# Designing a minibinder for a zinc finger CGNR domain-containing protein

The target was a zinc finger CGNR domain-containing protein from Actinomycetes.

Target sequence: MLPDEVVPVRLMATVWADTSGLHDDLRTREDLDAWLDDVGVERGSRQSSAAELALARRLRDAVRRLAAQVTADDRQSPTVDVDTALSDLNDLVTHLPVPQLTFADGKLRETSSRGASPVVTGLARVARESIALLGGPEATKLQACYAPGCVLYFMKTHPRREWCSVACGNRARAARHYEKIRSTR

Starting binder sequence: MSKQEELEKRFKEVYEELGGKISEEDYQEILNDLLDIVDIMIYENNPNFEKDIEEAFKQQVFFLYELAR

Co-folded model of the target and the binder:
Amino acid sequence: MLPDEVVPVRLMATVWADTSGLHDDLRTREDLDAWLDDVGVERGSRQSSAAELALARRLRDAVRRLAAQVTADDRQSPTVDVDTALSDLNDLVTHLPVPQLTFADGKLRETSSRGASPVVTGLARVARESIALLGGPEATKLQACYAPGCVLYFMKTHPRREWCSVACGNRARAARHYEKIRSTR
Amino acid sequence: MSKQEELEKRFKEVYEELGGKISEEDYQEILNDLLDIVDIMIYENNPNFEKDIEEAFKQQVFFLYELAR
């Protein structure tokens, strides 16, 4: 969902709703692999592990909980509390490689800290992007989409954009006008 | 003529055909929604602009006809 949004918003959009109810696009290891490929995260040649899937789902739920906080969203929030969401987000970002300076063969050399798997490193980059979004100047543009039945967040790039998609906007405008149409008959 | 001006002209023609069945206030509200939709699509460089604009216009015209019934 929301392919034109930044990756943290696209991660949150793996939970979405329609008339059938709530859907989750990160249920299986195959789902995670497909999502990582879709957002351009290099994951190597192997399938994601069950532990990596669990980590991705924890990250998503943490980011969604914090988005609800930042947007003052009064819809149903993820069950994780704010402190747990902060811990999960901050812990995951520590898996990013950091530059190290070493002395080898009579020379100073830049290396990287101990590498996590490609998947964990990719998720750690998403966590870093999520921190930059939620705690940075762009946080004021993050909004909840209040179209009937929607559960998504989006970036309000245009001052008058109120919904995450054209479809949500069409549905919301139809609902807004419905009572007026009925009352004039 | 800008896209907004073209659409506003077409939309006004529909309003005038309805012969006073739509209040000016209701017309302006539905028109402003259309113009906002167009402005957002231009700002965001919508890759399906021509198709999506025509669909938005038809939806707003539908609202005018429903109010006139």
């Amino acid at each position: 969902m929301l392919p034109d949004e930044v990756v943290p918003v696209r991660l949150m959009a793996t939970v979405w709703a329609d008339t059938s109810g709530l859907h989750d696009d990160l249920r299986t290891r195959e789902d995670l692999d497909a999502w990582l490929d879709d957002v351009g995260v290099e994951r190597g040649s192997r399938q994601s592990s069950a532990a990596e899937l669990a980590l991705a789902r924890r990250l998503r739920d943490a980011v969604r909980r914090l988005a609800a906080q930042v947007t003052a969203d009064d819809r149903q929030s993820p069950t994780v509390d704010v402190d747990t969401a902060l811990s999960d987000l901050n812990d995951l970002v520590t898996h990013l490689p950091v530059p190290q300076l070493t002395f080898a063969d009579g020379k100073l050399r830049e290396t990287s800290s101990r590498g996590a798997s490609p998947v964990v490193t990719g998720l750690a980059r998403v966590a870093r992007e999520s921190i930059a979004l939620l705690g940075g100047p762009e946080a004021t543009k993050l909004q909840a989409c209040y179209a009937p039945g929607c559960v998504l967040y989006f970036m309000k790039t245009h001052p008058r954009r109120e919904w995450c998609s054209v479809a949500c906007g069409n549905r919301a405008r139809a609902a807004r006008h419905y009572e007026k149409i009925r009352s004039t008959r | 003529m800008s896209k907004q001006e073209e659409l506003e002209k077409r939309f006004k023609e529909v309003y005038e055909e309805l012969g006073g069945k739509i209040s000016e206030e209701d017309y302006q509200e539905i028109l402003n929604d259309l113009l906002d939709i167009v402005d957002i699509m231009i700002y965001e460089n919508n890759p399906n602009f021509e198709k999506d604009i025509e669909e938005a216009f038809k939806q707003q015209v539908f609202f005018l006809y429903e109010l006139a019934r």

Every structure and binding outcome described here was predicted by computer rather than measured.

## Trial 1: Y43R

We began with Y43R, in the binder's second helix, and the result was expected to be a weaker binder. An aromatic ring gave way to a flexible, positively charged side chain. Neither design could be placed reliably on the target, so no contacts explained the difference.

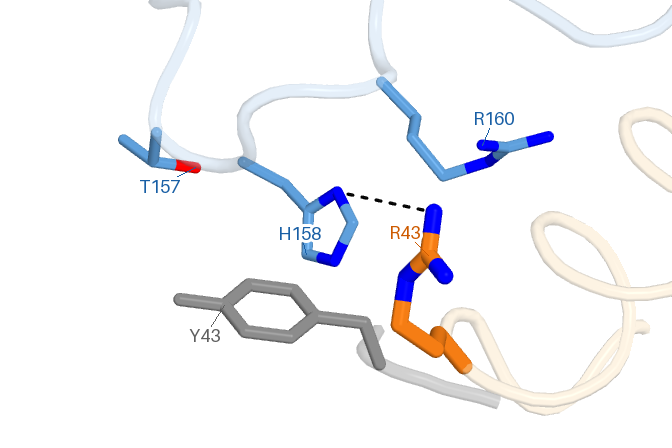
Y43R near target Thr157, His158 and Arg160, with the old side chain gray, the new one orange and target residues blue. The close-ups each come from a single predicted structure, whose polar contacts are dashed; a bond that most other predictions lack is treated as absent in the text.

## Trial 2: L67Y

With L67Y, in the third helix, we had a design expected to bind far more strongly. A well-defined complex appeared, in which Tyr67 lay against the target's His177, Lys180 and Ile181 and hydrogen-bonded to His177. Tyrosine probably suited this partly polar patch by offering both a broad ring and a hydroxyl. We kept it.

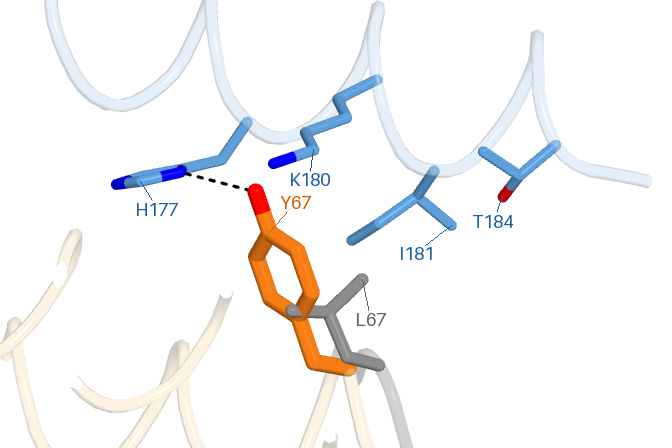
L67Y with target His177, Lys180, Ile181 and Thr184.

## Trial 3: Y67F

Y67F was expected to be a weaker binder than the best design so far. Phenylalanine touched the same target residues but lacked the hydrogen bond to His177. Although other contacts shifted too, this suggested that the hydroxyl mattered, and tyrosine stayed.

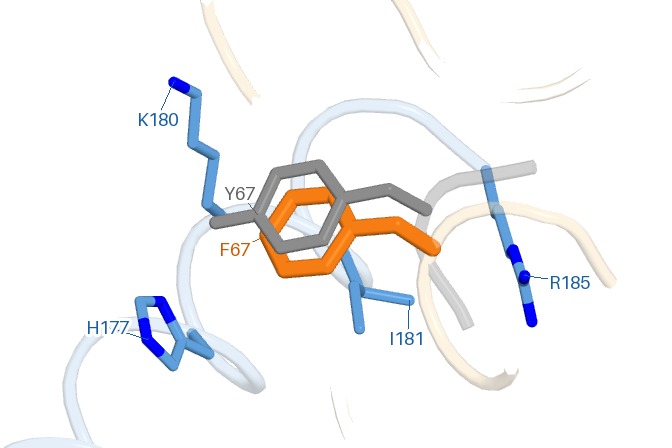
Y67F with target His177, Lys180, Ile181 and Arg185.

## Trial 4: I40L

Next came I40L, in the second helix, and predicted binding weakened. Isoleucine had rested against the target's His158 and Arg161, whereas leucine reached only Arg161. Binder Glu44 also lost its salt bridge to Arg161, and gains elsewhere apparently did not compensate. We retained isoleucine.

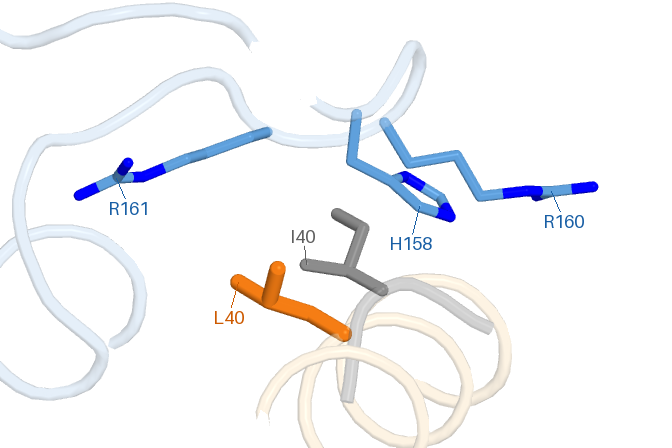
I40L with target His158, Arg160 and Arg161.

## Trial 5: F63Y+Y67E

The third-helix pair F63Y+Y67E was expected to make a far weaker binder. Binder Phe63 had nestled against the target's Ala174, His177 and Tyr178, alongside Tyr67, and now no reliable complex formed. Replacing a ring with a carboxylate may have removed essential packing, or the added hydroxyl at 63 may have fitted poorly. We could not separate the two, and kept neither.

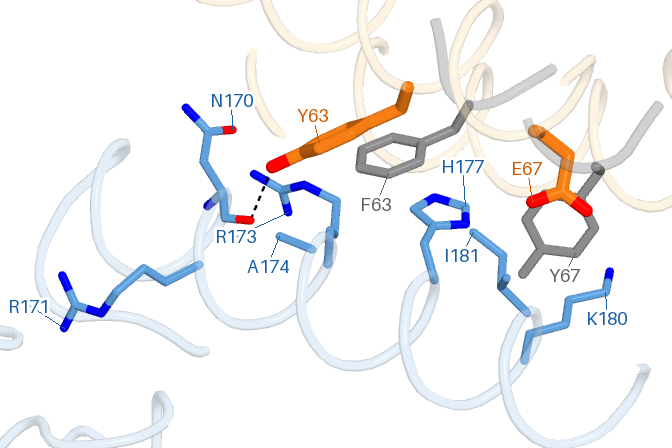
F63Y+Y67E with target Asn170, Arg171, Arg173, Ala174, His177, Lys180 and Ile181.

## Trial 6: E66V

E66V left expected binding essentially unchanged. In the third helix, glutamate had only grazed the target's Tyr178 and Ile181, while nonpolar valine settled against both. However, binder Phe63 lost contact with target Tyr178, and binder Gln59 with target Asn170, perhaps cancelling the gain. Glutamate stayed.

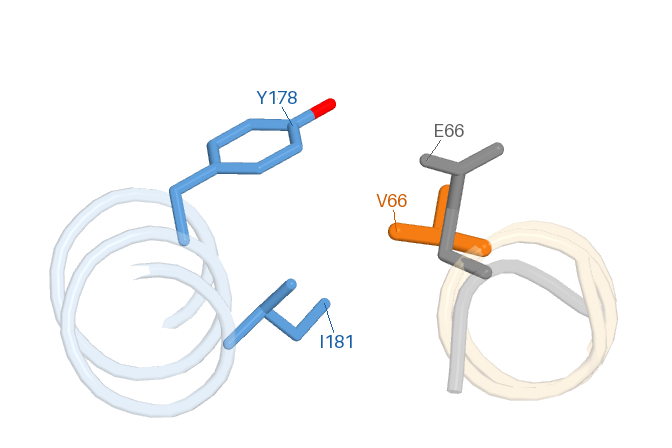
E66V with target Tyr178 and Ile181.

## Trial 7: Q59I

A stronger binder was expected from Q59I, also in the third helix. Glutamine had leaned on the target's Asn170 and isoleucine merely brushed it, so contacts did not explain the improvement. Replacing a polar amide may have lowered the cost of excluding water there. Ile59 joined Tyr67 in the best design so far.

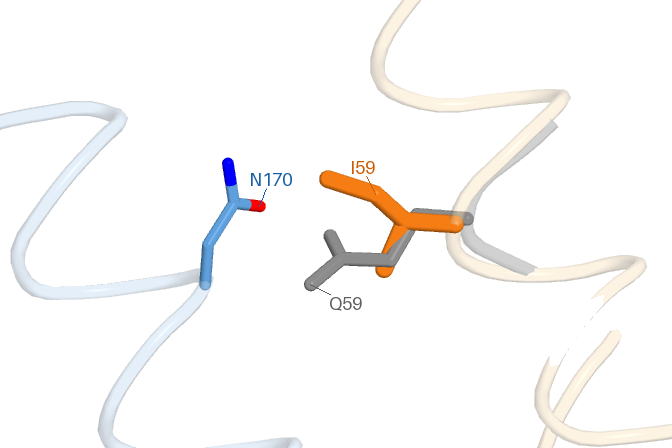
Q59I with target Asn170.

## Trial 8: I40L

On this new background, I40L was again expected to be a weaker binder. This time leucine preserved the contacts with target His158 and Arg161, and binder Asp33 and Asp39 even gained interactions. Losing His158 therefore could not be a general explanation, and the cause remained unclear. Ile40 stayed.

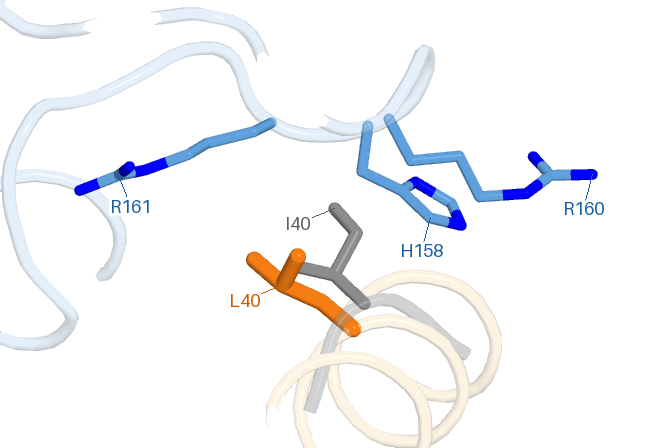
I40L with target His158, Arg160 and Arg161.

## Trial 9: I30L

I30L, in the second helix, was expected to bind about as well as the best design so far. Leucine pressed against the target's His177, which isoleucine had only skimmed, and binder Asp33 gained a hydrogen bond to that histidine. Added contact brought no clear benefit, so we left the substitution behind.

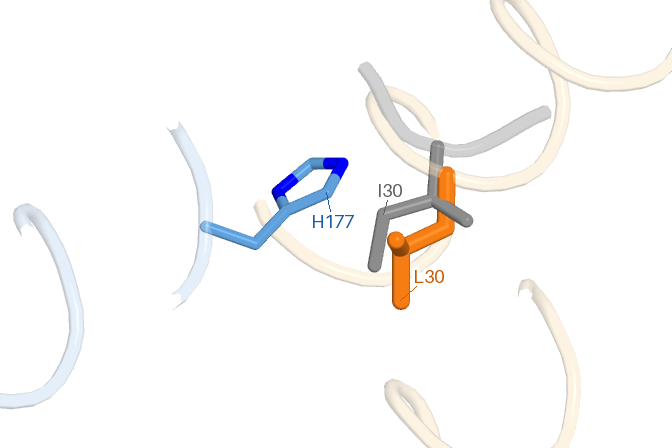
I30L with target His177.

## Trial 10: I30V

Shortening the same side chain with I30V also made little difference to predicted binding. Valine, like isoleucine, hardly reached target His177. With all three aliphatic residues faring alike, position 30 seemed tolerant of modest changes in shape. We kept isoleucine.

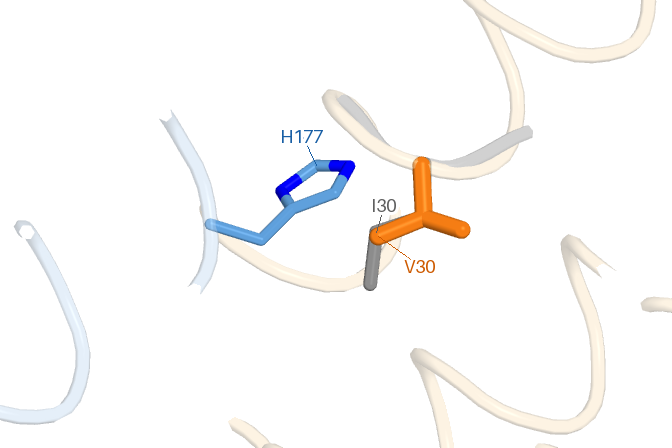
I30V with target His177.

## Trial 11: Q60F

Q60F, in the third helix, gave what was expected to be a weaker binder. Glutamine had scarcely met the target's Arg173, while phenylalanine lay against both Arg173 and His177. Binder Asp33 gained polar interactions with those residues, but binder Glu29 lost its salt bridge to target Arg176. The bulky ring may have disturbed this charged network, and we dropped it.

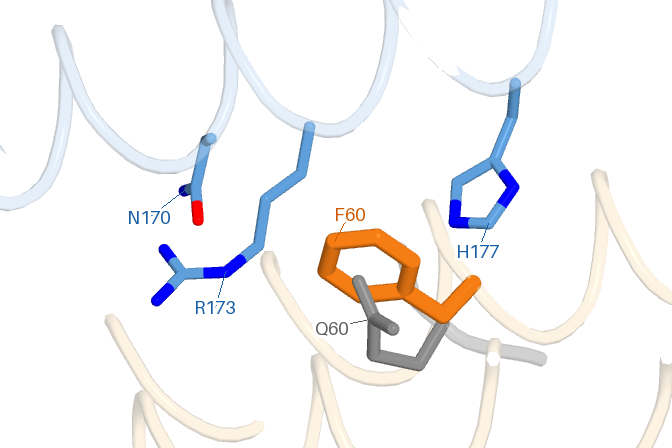
Q60F with target Asn170, Arg173 and His177.

## Trial 12: I37P+A56I

Together, I37P+A56I were expected to produce a stronger binder. In the second helix, Pro37 maintained isoleucine's contact with target Arg173. In the third, Ile56 reached target Val166, where alanine had made no lasting contact.

That nonpolar pairing was a plausible source of the gain. But proline often bends a helix, and contacts changed elsewhere: binder Ile40 reached target Arg160, while binder Asp39 lost a hydrogen bond to target His158. Neither substitution could take the credit alone, and we carried both forward.

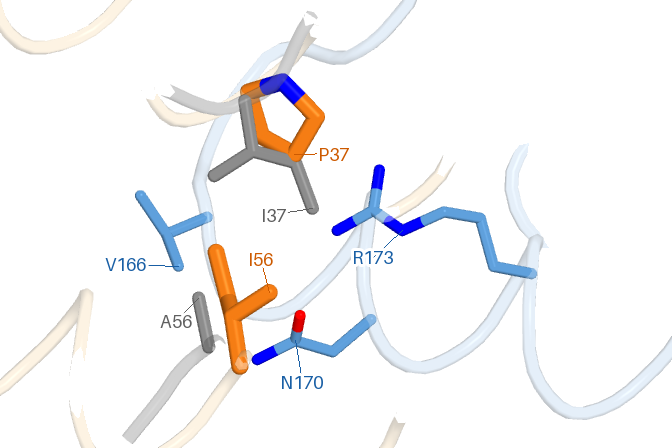
I37P+A56I with target Val166, Asn170 and Arg173.

## Trial 13: E44R+I56N

For E44R+I56N, the expectation was a far weaker binder. Glu44, in the second helix, had hydrogen-bonded to target Thr157 and formed a salt bridge with target Arg161, but arginine found no steady partner. Asn56 hydrogen-bonded to target Asn170 in place of isoleucine's contact with Val166, and the whole binder shifted. Charge repulsion and lost nonpolar packing were both plausible causes. Neither substitution was kept.

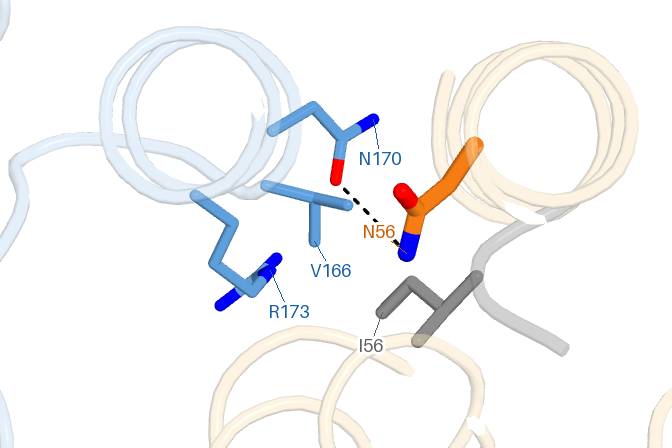
I56N with target Val166, Asn170 and Arg173.

## Trial 14: I40L

Applied to the design carrying Pro37 and Ile56, I40L was expected to bind with roughly unchanged strength. Leucine held on to target His158 and Arg161 but not Arg160, and binder Asp36 and Glu44 lost their salt bridges to Arg160 and Arg161, respectively. Those losses did not explain the even outcome, and the substitution's effect seemed to depend on its background. Isoleucine remained.

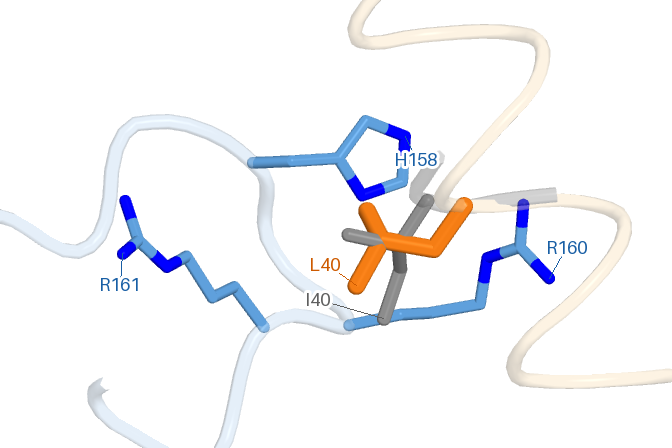
I40L with target His158, Arg160 and Arg161.

## Trial 15: D33L+P47Y

D33L+P47Y was expected to be a far weaker binder, and it could not be positioned reliably. In the second helix, Asp33 had touched target Arg173, formed a salt bridge with Arg176 and hydrogen-bonded to His177. Leucine could supply neither polar interaction. Binder Pro47 had only grazed target Asp4, but replacing it may have altered the loop between the helices. The cause was not isolated, and both substitutions were set aside.

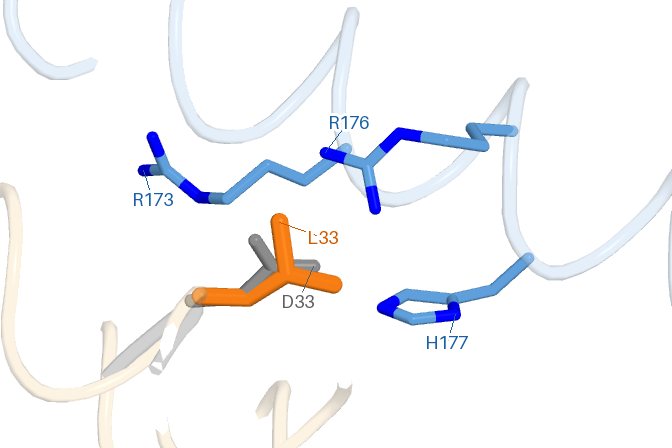
D33L, laid onto the earlier design's pose, with target Arg173, Arg176 and His177.

## The resulting design

The best design overall carried I37P+A56I+Q59I+L67Y. It had a confidently modelled interface and was expected to be a far stronger binder than the starting sequence.

Final binder sequence: MSKQEELEKRFKEVYEELGGKISEEDYQEILNDLLDPVDIMIYENNPNFEKDIEEIFKIQVFFLYEYAR

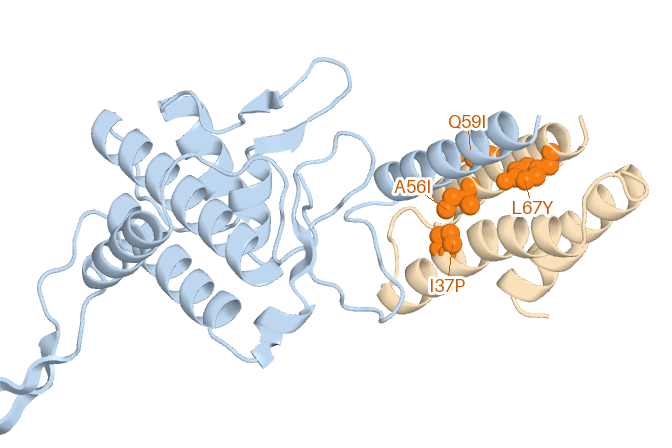
The final complex, with the target pale blue, the binder pale orange and side chains that differ from the start as orange spheres.

## What this target wants from a binder

Along the binder's third helix, the predictions favored aromatic and nonpolar side chains. The clearest preference was tyrosine at 67, whose ring and hydroxyl suited the target's His177, Lys180 and Ile181. Nearby, binder Phe62 and Phe63 covered target Tyr178, while binder Ile56 and Ile59 met target Val166 and Asn170.

Along the second helix, they favored keeping acidic residues opposite the target's positive charges, though these were not tested singly. Binder Asp26, Glu29 and Asp33 faced target Arg176 and Lys180, and binder Asp36, Asp39 and Glu44 faced target Arg160 and Arg161. Between them, binder Pro37 touched target Arg173, and isoleucine was the safer choice at 40, against target His158 and its neighboring arginines.

The predictions disfavored phenylalanine at binder positions 60 and 67, as well as the paired substitutions that removed Tyr67, Asp33, or Glu44 and Ile56. Extra contact alone was a poor guide: at positions 30 and 66, it brought no expected gain in binding.